The target is bacterial ribosome-recycling factor.

Target sequence: MKEIIEETEALMKKVEKNLLEEFSKIRLGKANPIILEEIKVLYFGQKLPLNQVASINVINPQTIAIEPWDKNIIRDVERAINEANLGLNPQIEGTIIKIFFPPLSEERRQELIKFIRKLTEERRVSIRNIRRDAIEKIKKSEKEKTLSEDESHRLQDEIQKLTDKFNESLDKHEKAKEKDILG

Starting minibinder: SEERRRRIQELIQELHRLLAANAELVRRIRRRYGREAAPAVERQLRRNKRKYKRLVKEIVDEIERLEAQ

Co-folded model of the target and the binder:
């Protein structure tokens, strides 16, 4: 019986994690070095994370500067960035690669806000479905008399508390992401 | 020669270990102090940079000796 509470919480946590993963993919028109973490550069026969072979610095809100430790690999670094298919346009300037992140237009910002709201609502639907399935299992156990009426009500209250907790968390994440977009 | 190839691989492995250690040091400093590092940490980064340059030079020299065979 406590297994259903734990299982329900794990499912709802996965929904929350999935929403945060989708939010992390959204570009805000600001320099974001996190998107570069997945890039690997071939150096002496081994692919190494970009941050091991270069210094990555946000030099202003719209620009990242990448300075390889070994200037001889600057073209290999540029190629690795292009091959990552992140839509970035690296520019070599001497010993540094600069990446400019264009600002979002107002039209694009409004499109992203609508998209964020859609992503969040889809997760609210998932939370409601998880709650419904848990409540159905509890009520079935009560009907089959493997749970007392009192224990059934207690477990249903716990499921509702989890539902409220995660819906509130989703709302907070949505508002935080919208604030990031609006600046 | 096979002994020379083995030495080249060992040097490359040492270089890669140094790069990973340096990246971790920089990451920890930025997380704790932001973009400005203490002078002692800057000295350590400079020492690591000199060490990697020596390793790269030695690797290149060994490769050239292997190719001259």

All structures and binding outcomes here are computed predictions, not experimental measurements.

Problem: With the starting binder as the baseline, what does Leu19Lys/Ala20Gln/Arg35Leu do?

Solution: By the model, this design is less likely to bind, and its position on the target is uncertain. Leu19, in the binder's first helix, rests against target Tyr43, where a charged lysine may fit poorly. Binder Ala20 and loop residue Arg35 only graze the target.

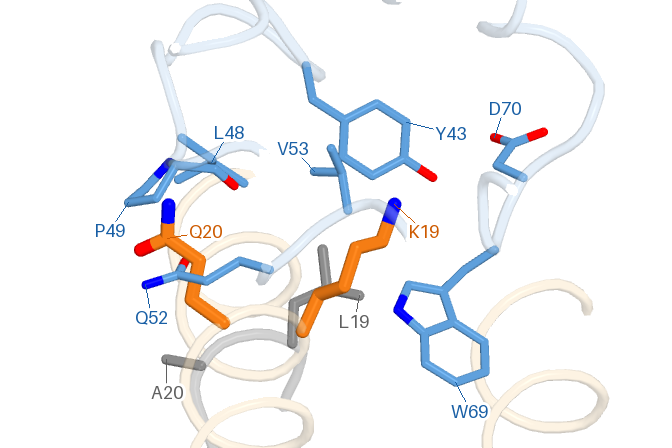
Leu19Lys/Ala20Gln overlaid on the baseline pose near target Tyr43 and Gln52, with old side chains gray, new ones orange and target residues blue. These views use one predicted model apiece and draw its polar contacts as dashes; a bond that most other predictions lack is treated as absent in the text.

Problem: How does Leu15Tyr/Arg30Leu/Tyr52Phe compare?

Solution: The model rates binding less likely and cannot place the binder reliably. In the baseline, Leu15 meets target Tyr43 and Phe44, and second-helix Tyr52 meets target Trp69. Arg30 hydrogen-bonds to target Asn57 and the Ile56 backbone, which a leucine side chain cannot do.

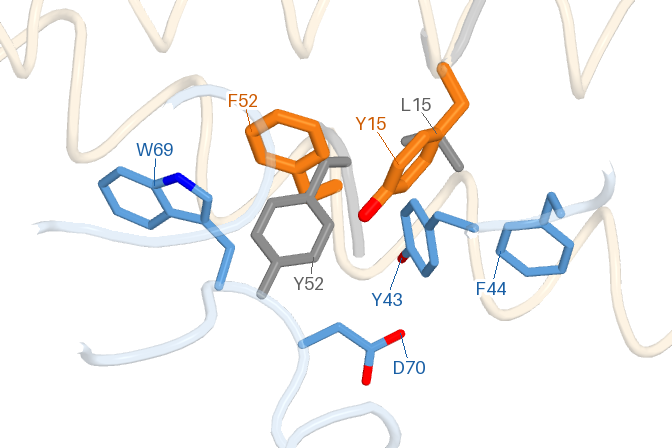
Leu15Tyr/Tyr52Phe overlaid on the baseline pose near target Tyr43, Phe44 and Trp69.

Problem: What follows from Ile12Val/Leu19Phe/Ala20Gln?

Solution: Binding is predicted to be less likely, with no dependable pose. Valine shortens the first-helix side chain touching target Phe44, while phenylalanine and glutamine add bulk near target Tyr43 and Gln52. Their effects cannot be separated.

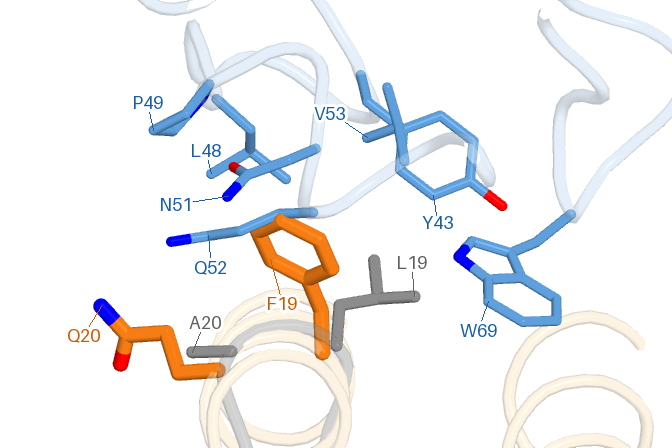
Leu19Phe/Ala20Gln overlaid on the baseline pose near target Tyr43 and Gln52.

Problem: What about Arg30Ile/Arg35Lys/Ile59Leu?

Solution: This design is less likely to bind, by the model, and its placement is unclear. Isoleucine cannot replace Arg30's hydrogen bonds, a plausible cost. Ile59Leu also reshapes a second-helix contact with target Phe44.

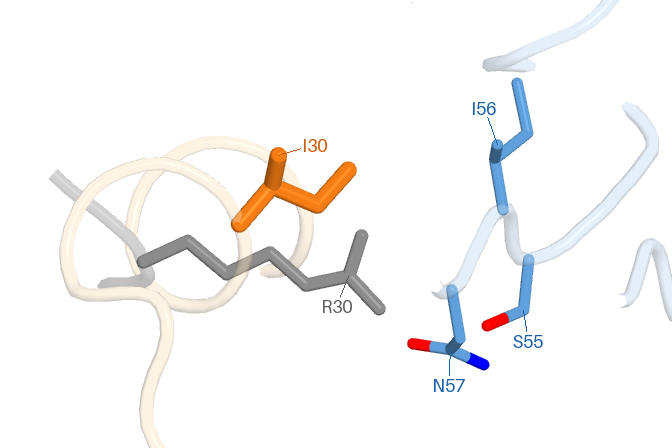
Arg30Ile overlaid on the baseline pose near target Ile56 and Asn57.

Problem: How does Glu14Lys/Tyr52Met/Glu64Lys fare?

Solution: The model finds it more likely to bind, and it becomes the baseline. Met52 lies against target Trp69 as tyrosine did, and its flexible chain may fit the ring better. Neither new lysine makes a steady contact, so the contacts leave the gain unexplained.

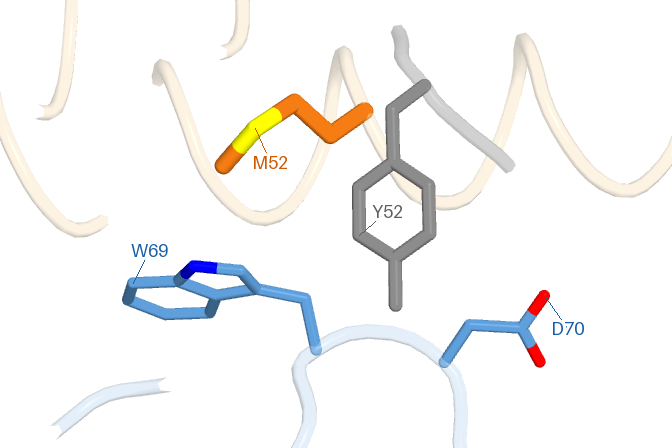
Tyr52Met beside target Trp69 and Asp70.

Problem: What does Leu19Glu/Ala20Arg/Arg30Tyr do?

Solution: Binding becomes far less likely in the model, which settles on no clear pose. Baseline Leu19 now sits among target Tyr43, Gln52 and Trp69, where burying a carboxylate would probably be costly. The arginine that bonds to the target's Ile56 backbone is also gone.

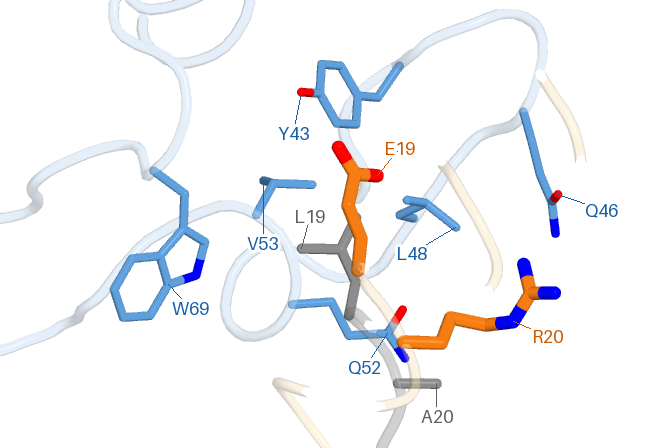
Leu19Glu/Ala20Arg overlaid on the baseline pose near target Tyr43, Gln52 and Trp69.

Problem: What comes of Ala40Glu/Asn48Leu/Lys53Leu?

Solution: By the model, this design is far more likely to bind, and it is the new baseline. All three mutations lie in the second helix. Lys53 only brushed target Trp69, whereas Leu53 presses against it, plausibly a better hydrophobic match. Glu40 and Leu48 make no steady contact, though indirect effects are possible.

Elsewhere, binder Lys49 gains a salt bridge to target Glu67, and binder Val56 reaches target Asp70. Binder His16 trades target Leu48 for Phe44, which binder Ile59 leaves.

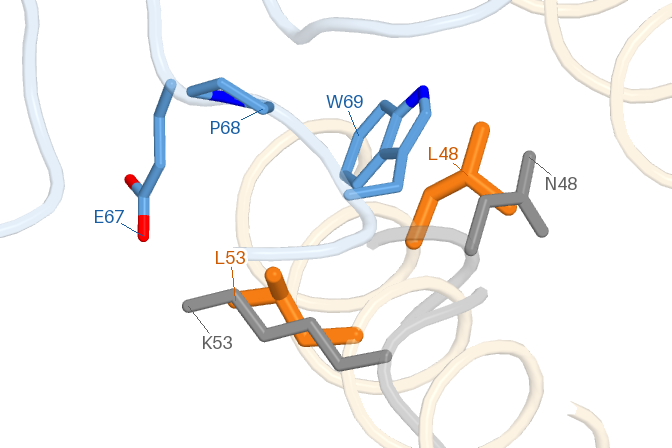
Lys53Leu/Asn48Leu near target Glu67 and Trp69, with the old binder overlaid on the new pose.

Problem: How does Ala20Thr/Asn22Tyr/Lys49Ile compare?

Solution: It is much less likely to bind, by the model, and has no reliable pose. Isoleucine cannot keep Lys49's salt bridge to target Glu67. The other mutations enlarge residues that skim target Gln52 and Trp69, so crowding may contribute.

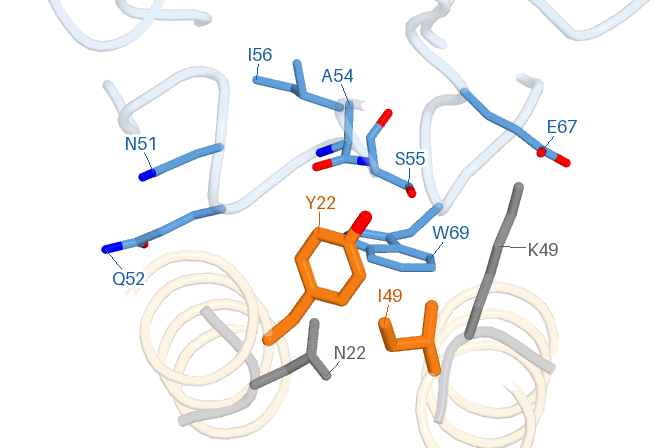
Lys49Ile/Asn22Tyr overlaid on the baseline pose near target Glu67 and Trp69.

Problem: What happens with Leu19Glu/Val56His/Val60His?

Solution: The model makes binding far less likely and leaves the placement uncertain. Glutamate again brings charge to a largely aromatic patch. Both second-helix valines touch target Asp70, and Val56 also meets Trp69, so bulkier histidines may not fit.

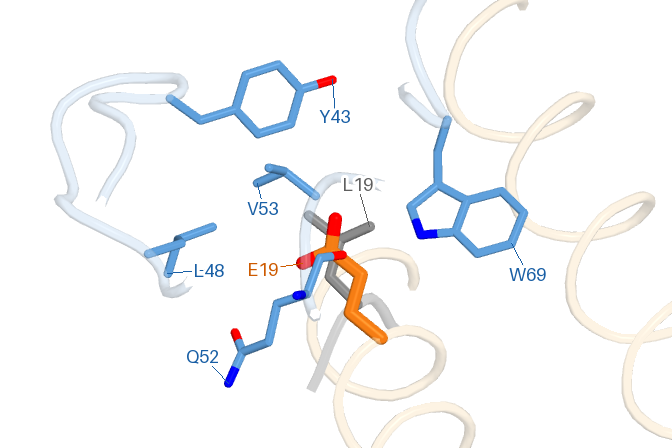
Leu19Glu overlaid on the baseline pose near target Tyr43, Gln52 and Trp69.

Problem: What is the effect of Gln13Glu/His16Arg/Leu53Phe?

Solution: Binding is about as likely as before, by the model, and the baseline stays. Arg16 keeps histidine's hydrogen bond to target Gln46 but bonds to the backbone of Phe44 instead of Tyr43. Phe53 retains target Trp69 and reaches Glu67, while Glu13 has no steady partner. Similar chemistry seems to preserve each role.

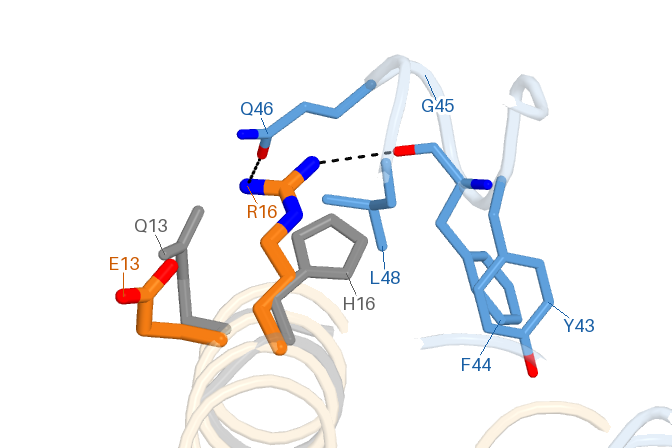
His16Arg/Gln13Glu near target Tyr43, Phe44 and Gln46.

Problem: How does Leu19Gln/Arg35Glu/Lys64Glu fare?

Solution: Predicted binding is far less likely, and the pose is unresolved. Glutamine puts a long polar side chain where leucine meets target Tyr43 and Trp69. The charge reversals affect residues with little target contact, but could still matter.

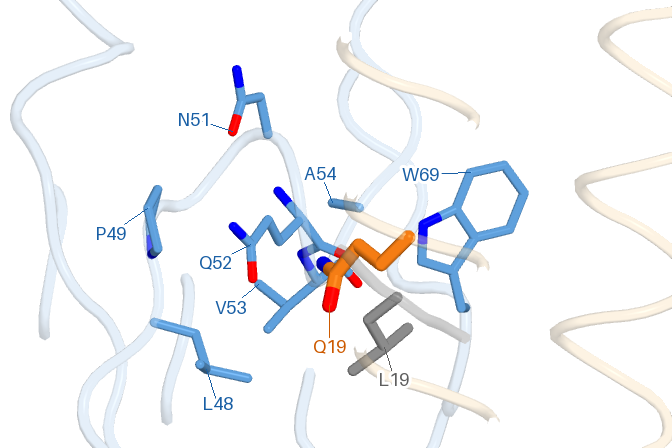
Leu19Gln overlaid on the baseline pose near target Gln52 and Trp69.

Problem: What about Leu19Tyr/Ala20His/Met52Phe?

Solution: The model judges this design much less likely to bind and cannot place it with confidence. Baseline Leu19 and Met52 both touch target Trp69, and Ala20 grazes target Gln52. Adding rings at all three may overcrowd the area.

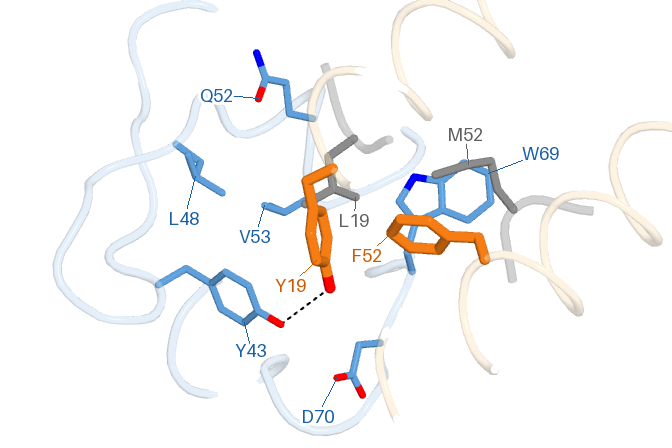
Leu19Tyr/Met52Phe near target Tyr43, Gln52 and Trp69.

Problem: What does Arg35Ile/Lys49Gln/Met52Tyr do?

Solution: By the model, it is far less likely to bind. Gln49 still touches target Trp69 but lacks the salt bridge to Glu67. Tyr52 loses methionine's contact with Trp69, and position 35 remains unengaged. Binder Leu19 also leaves Trp69 and binder Arg30 loses its hydrogen bonds, suggesting that the wider interface loosens.

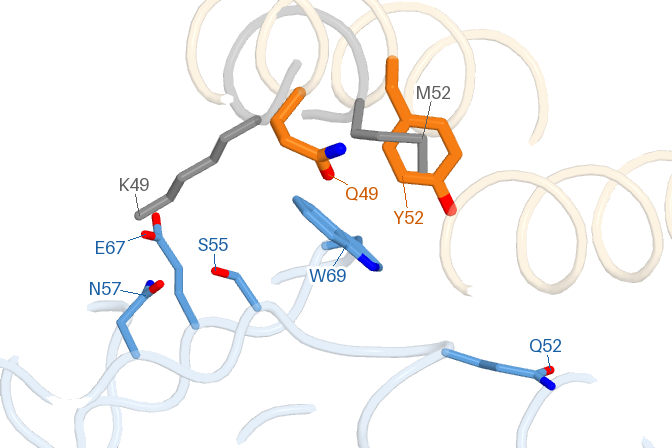
Lys49Gln/Met52Tyr near target Glu67 and Trp69.

Problem: What follows from Lys14Tyr/Leu19Phe/Tyr33Ala?

Solution: The modelled likelihood of binding hardly changes, so the baseline stands. Phe19 keeps leucine's partners and adds target Leu48 and Val53, while binder Leu53 reaches target Glu67. Positions 14 and 33 make no steady contact. A ring can evidently fit at 19, though this design gains nothing overall.

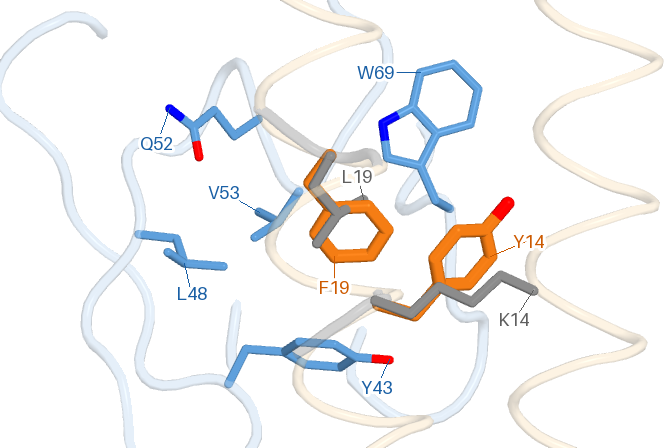
Leu19Phe/Lys14Tyr, with target Tyr43, Leu48, Val53 and Trp69.

Problem: How does Ile12Tyr/Lys49Asn/Lys64Arg compare?

Solution: Binding is far less likely, by the model, with no trustworthy pose. Short, neutral asparagine cannot form Lys49's salt bridge to target Glu67. Tyrosine may also crowd target Phe44, while Lys64Arg conserves a charge near target Asn72.

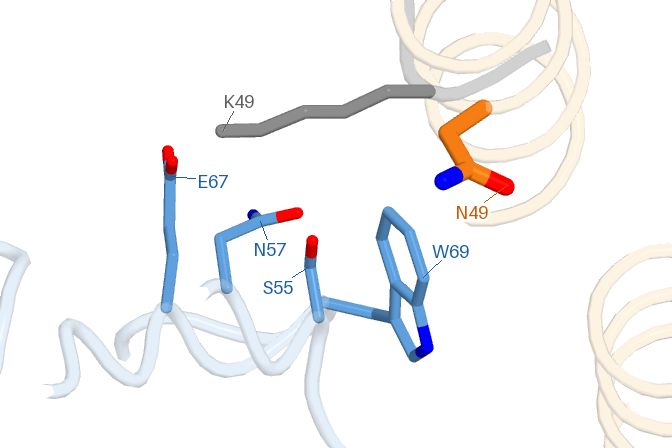
Lys49Asn overlaid on the baseline pose near target Glu67 and Trp69.

Problem: What comes of Ile12Leu/His16Glu/Val60Tyr?

Solution: The model finds binding much less likely and the placement doubtful. Unlike histidine or arginine, charged Glu16 cannot donate a hydrogen bond to a target backbone carbonyl, which may matter. Leu12 reshapes the contact with target Phe44, and Tyr60 adds bulk by target Asp70.

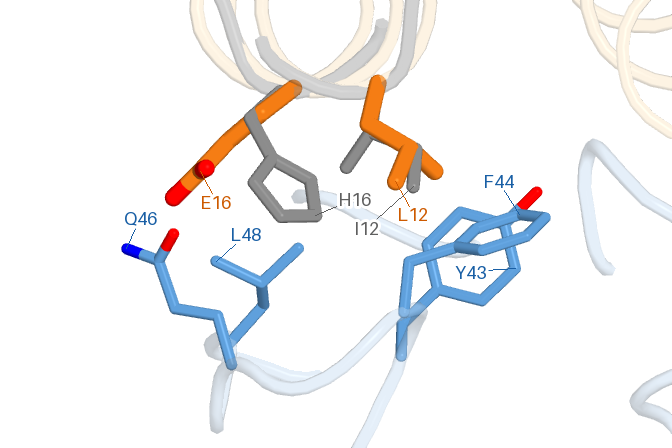
His16Glu/Ile12Leu overlaid on the baseline pose near target Tyr43, Phe44 and Gln46.

Problem: What happens with Leu19Ser/Arg35Tyr/Lys64Tyr?

Solution: This design is about equally likely to bind, by the model, and the baseline is kept. Ser19 gives up target Tyr43 and Trp69 but hydrogen-bonds to Gln52. Tyr35 reaches target Pro33 and Val58, and Tyr64 settles against target Asn72.

Binder His16 shifts from target Tyr43 and Phe44 toward Leu48 and Gln52, Ala23 gains target Asn51, and Arg30 loses its bond to the target's Ile56 backbone. Gains and losses may simply cancel.

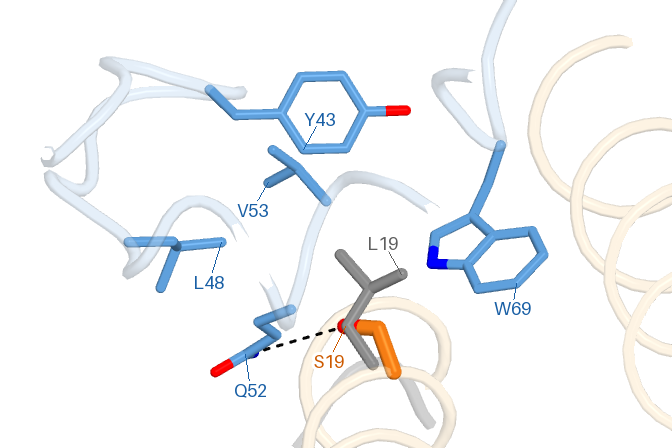
Leu19Ser near target Tyr43, Gln52 and Trp69.

Problem: How does Met52Gln/Leu53Met/Ile63Gly fare?

Solution: By the model, it is far less likely to bind, and no firm pose emerges. Both residues against target Trp69 change, one becoming polar. Glycine removes Ile63's contact with target Phe44 and may weaken the second helix.

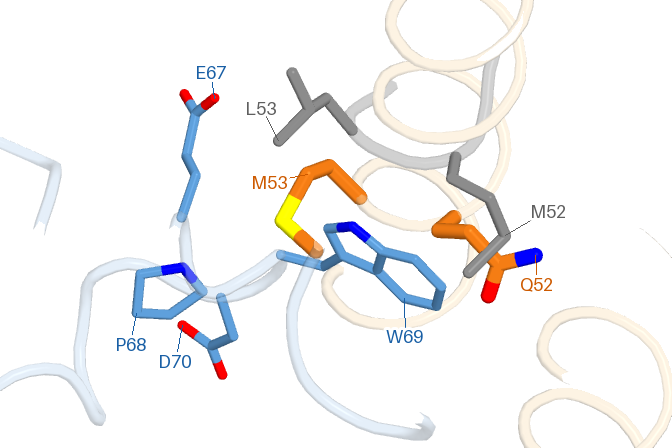
Leu53Met/Met52Gln near target Glu67, Trp69 and Asp70.

The best design carries Glu14Lys/Ala40Glu/Asn48Leu/Tyr52Met/Lys53Leu/Glu64Lys. By the model, it is far more likely to bind than the start, with a confidently predicted interface.

Final sequence: SEERRRRIQELIQKLHRLLAANAELVRRIRRRYGREAAPEVERQLRRLKRKMLRLVKEIVDEIKRLEAQ

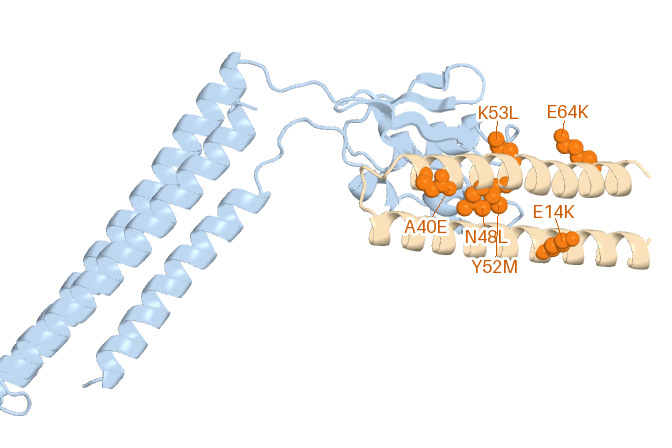
The final complex, with the target pale blue, the binder pale orange and side chains that differ from the start as orange spheres.

The predictions favor hydrophobic cover for the target's aromatic residues. Binder Ile12, Leu15 and Ile63 meet Phe44, Leu15 and Leu19 meet Tyr43, and Leu19, Met52, Leu53 and Val56 surround Trp69. Phenylalanine can be tolerated at binder positions 19 and 53, and serine at 19 alongside new contacts elsewhere.

They also favor specific polar partners: a hydrogen-bond donor such as histidine or arginine at 16 for target Gln46 and the nearby backbone, Arg30 for target Ile56 and Asn57, and Lys49 for target Glu67.

The changes to avoid are charged or long polar side chains at binder position 19, glutamate at 16, added bulk at 20, 56 or 60, a ring or glutamine in place of Met52, and loss of Arg30 or Lys49. Because every design changes several residues together, each preference remains an inference.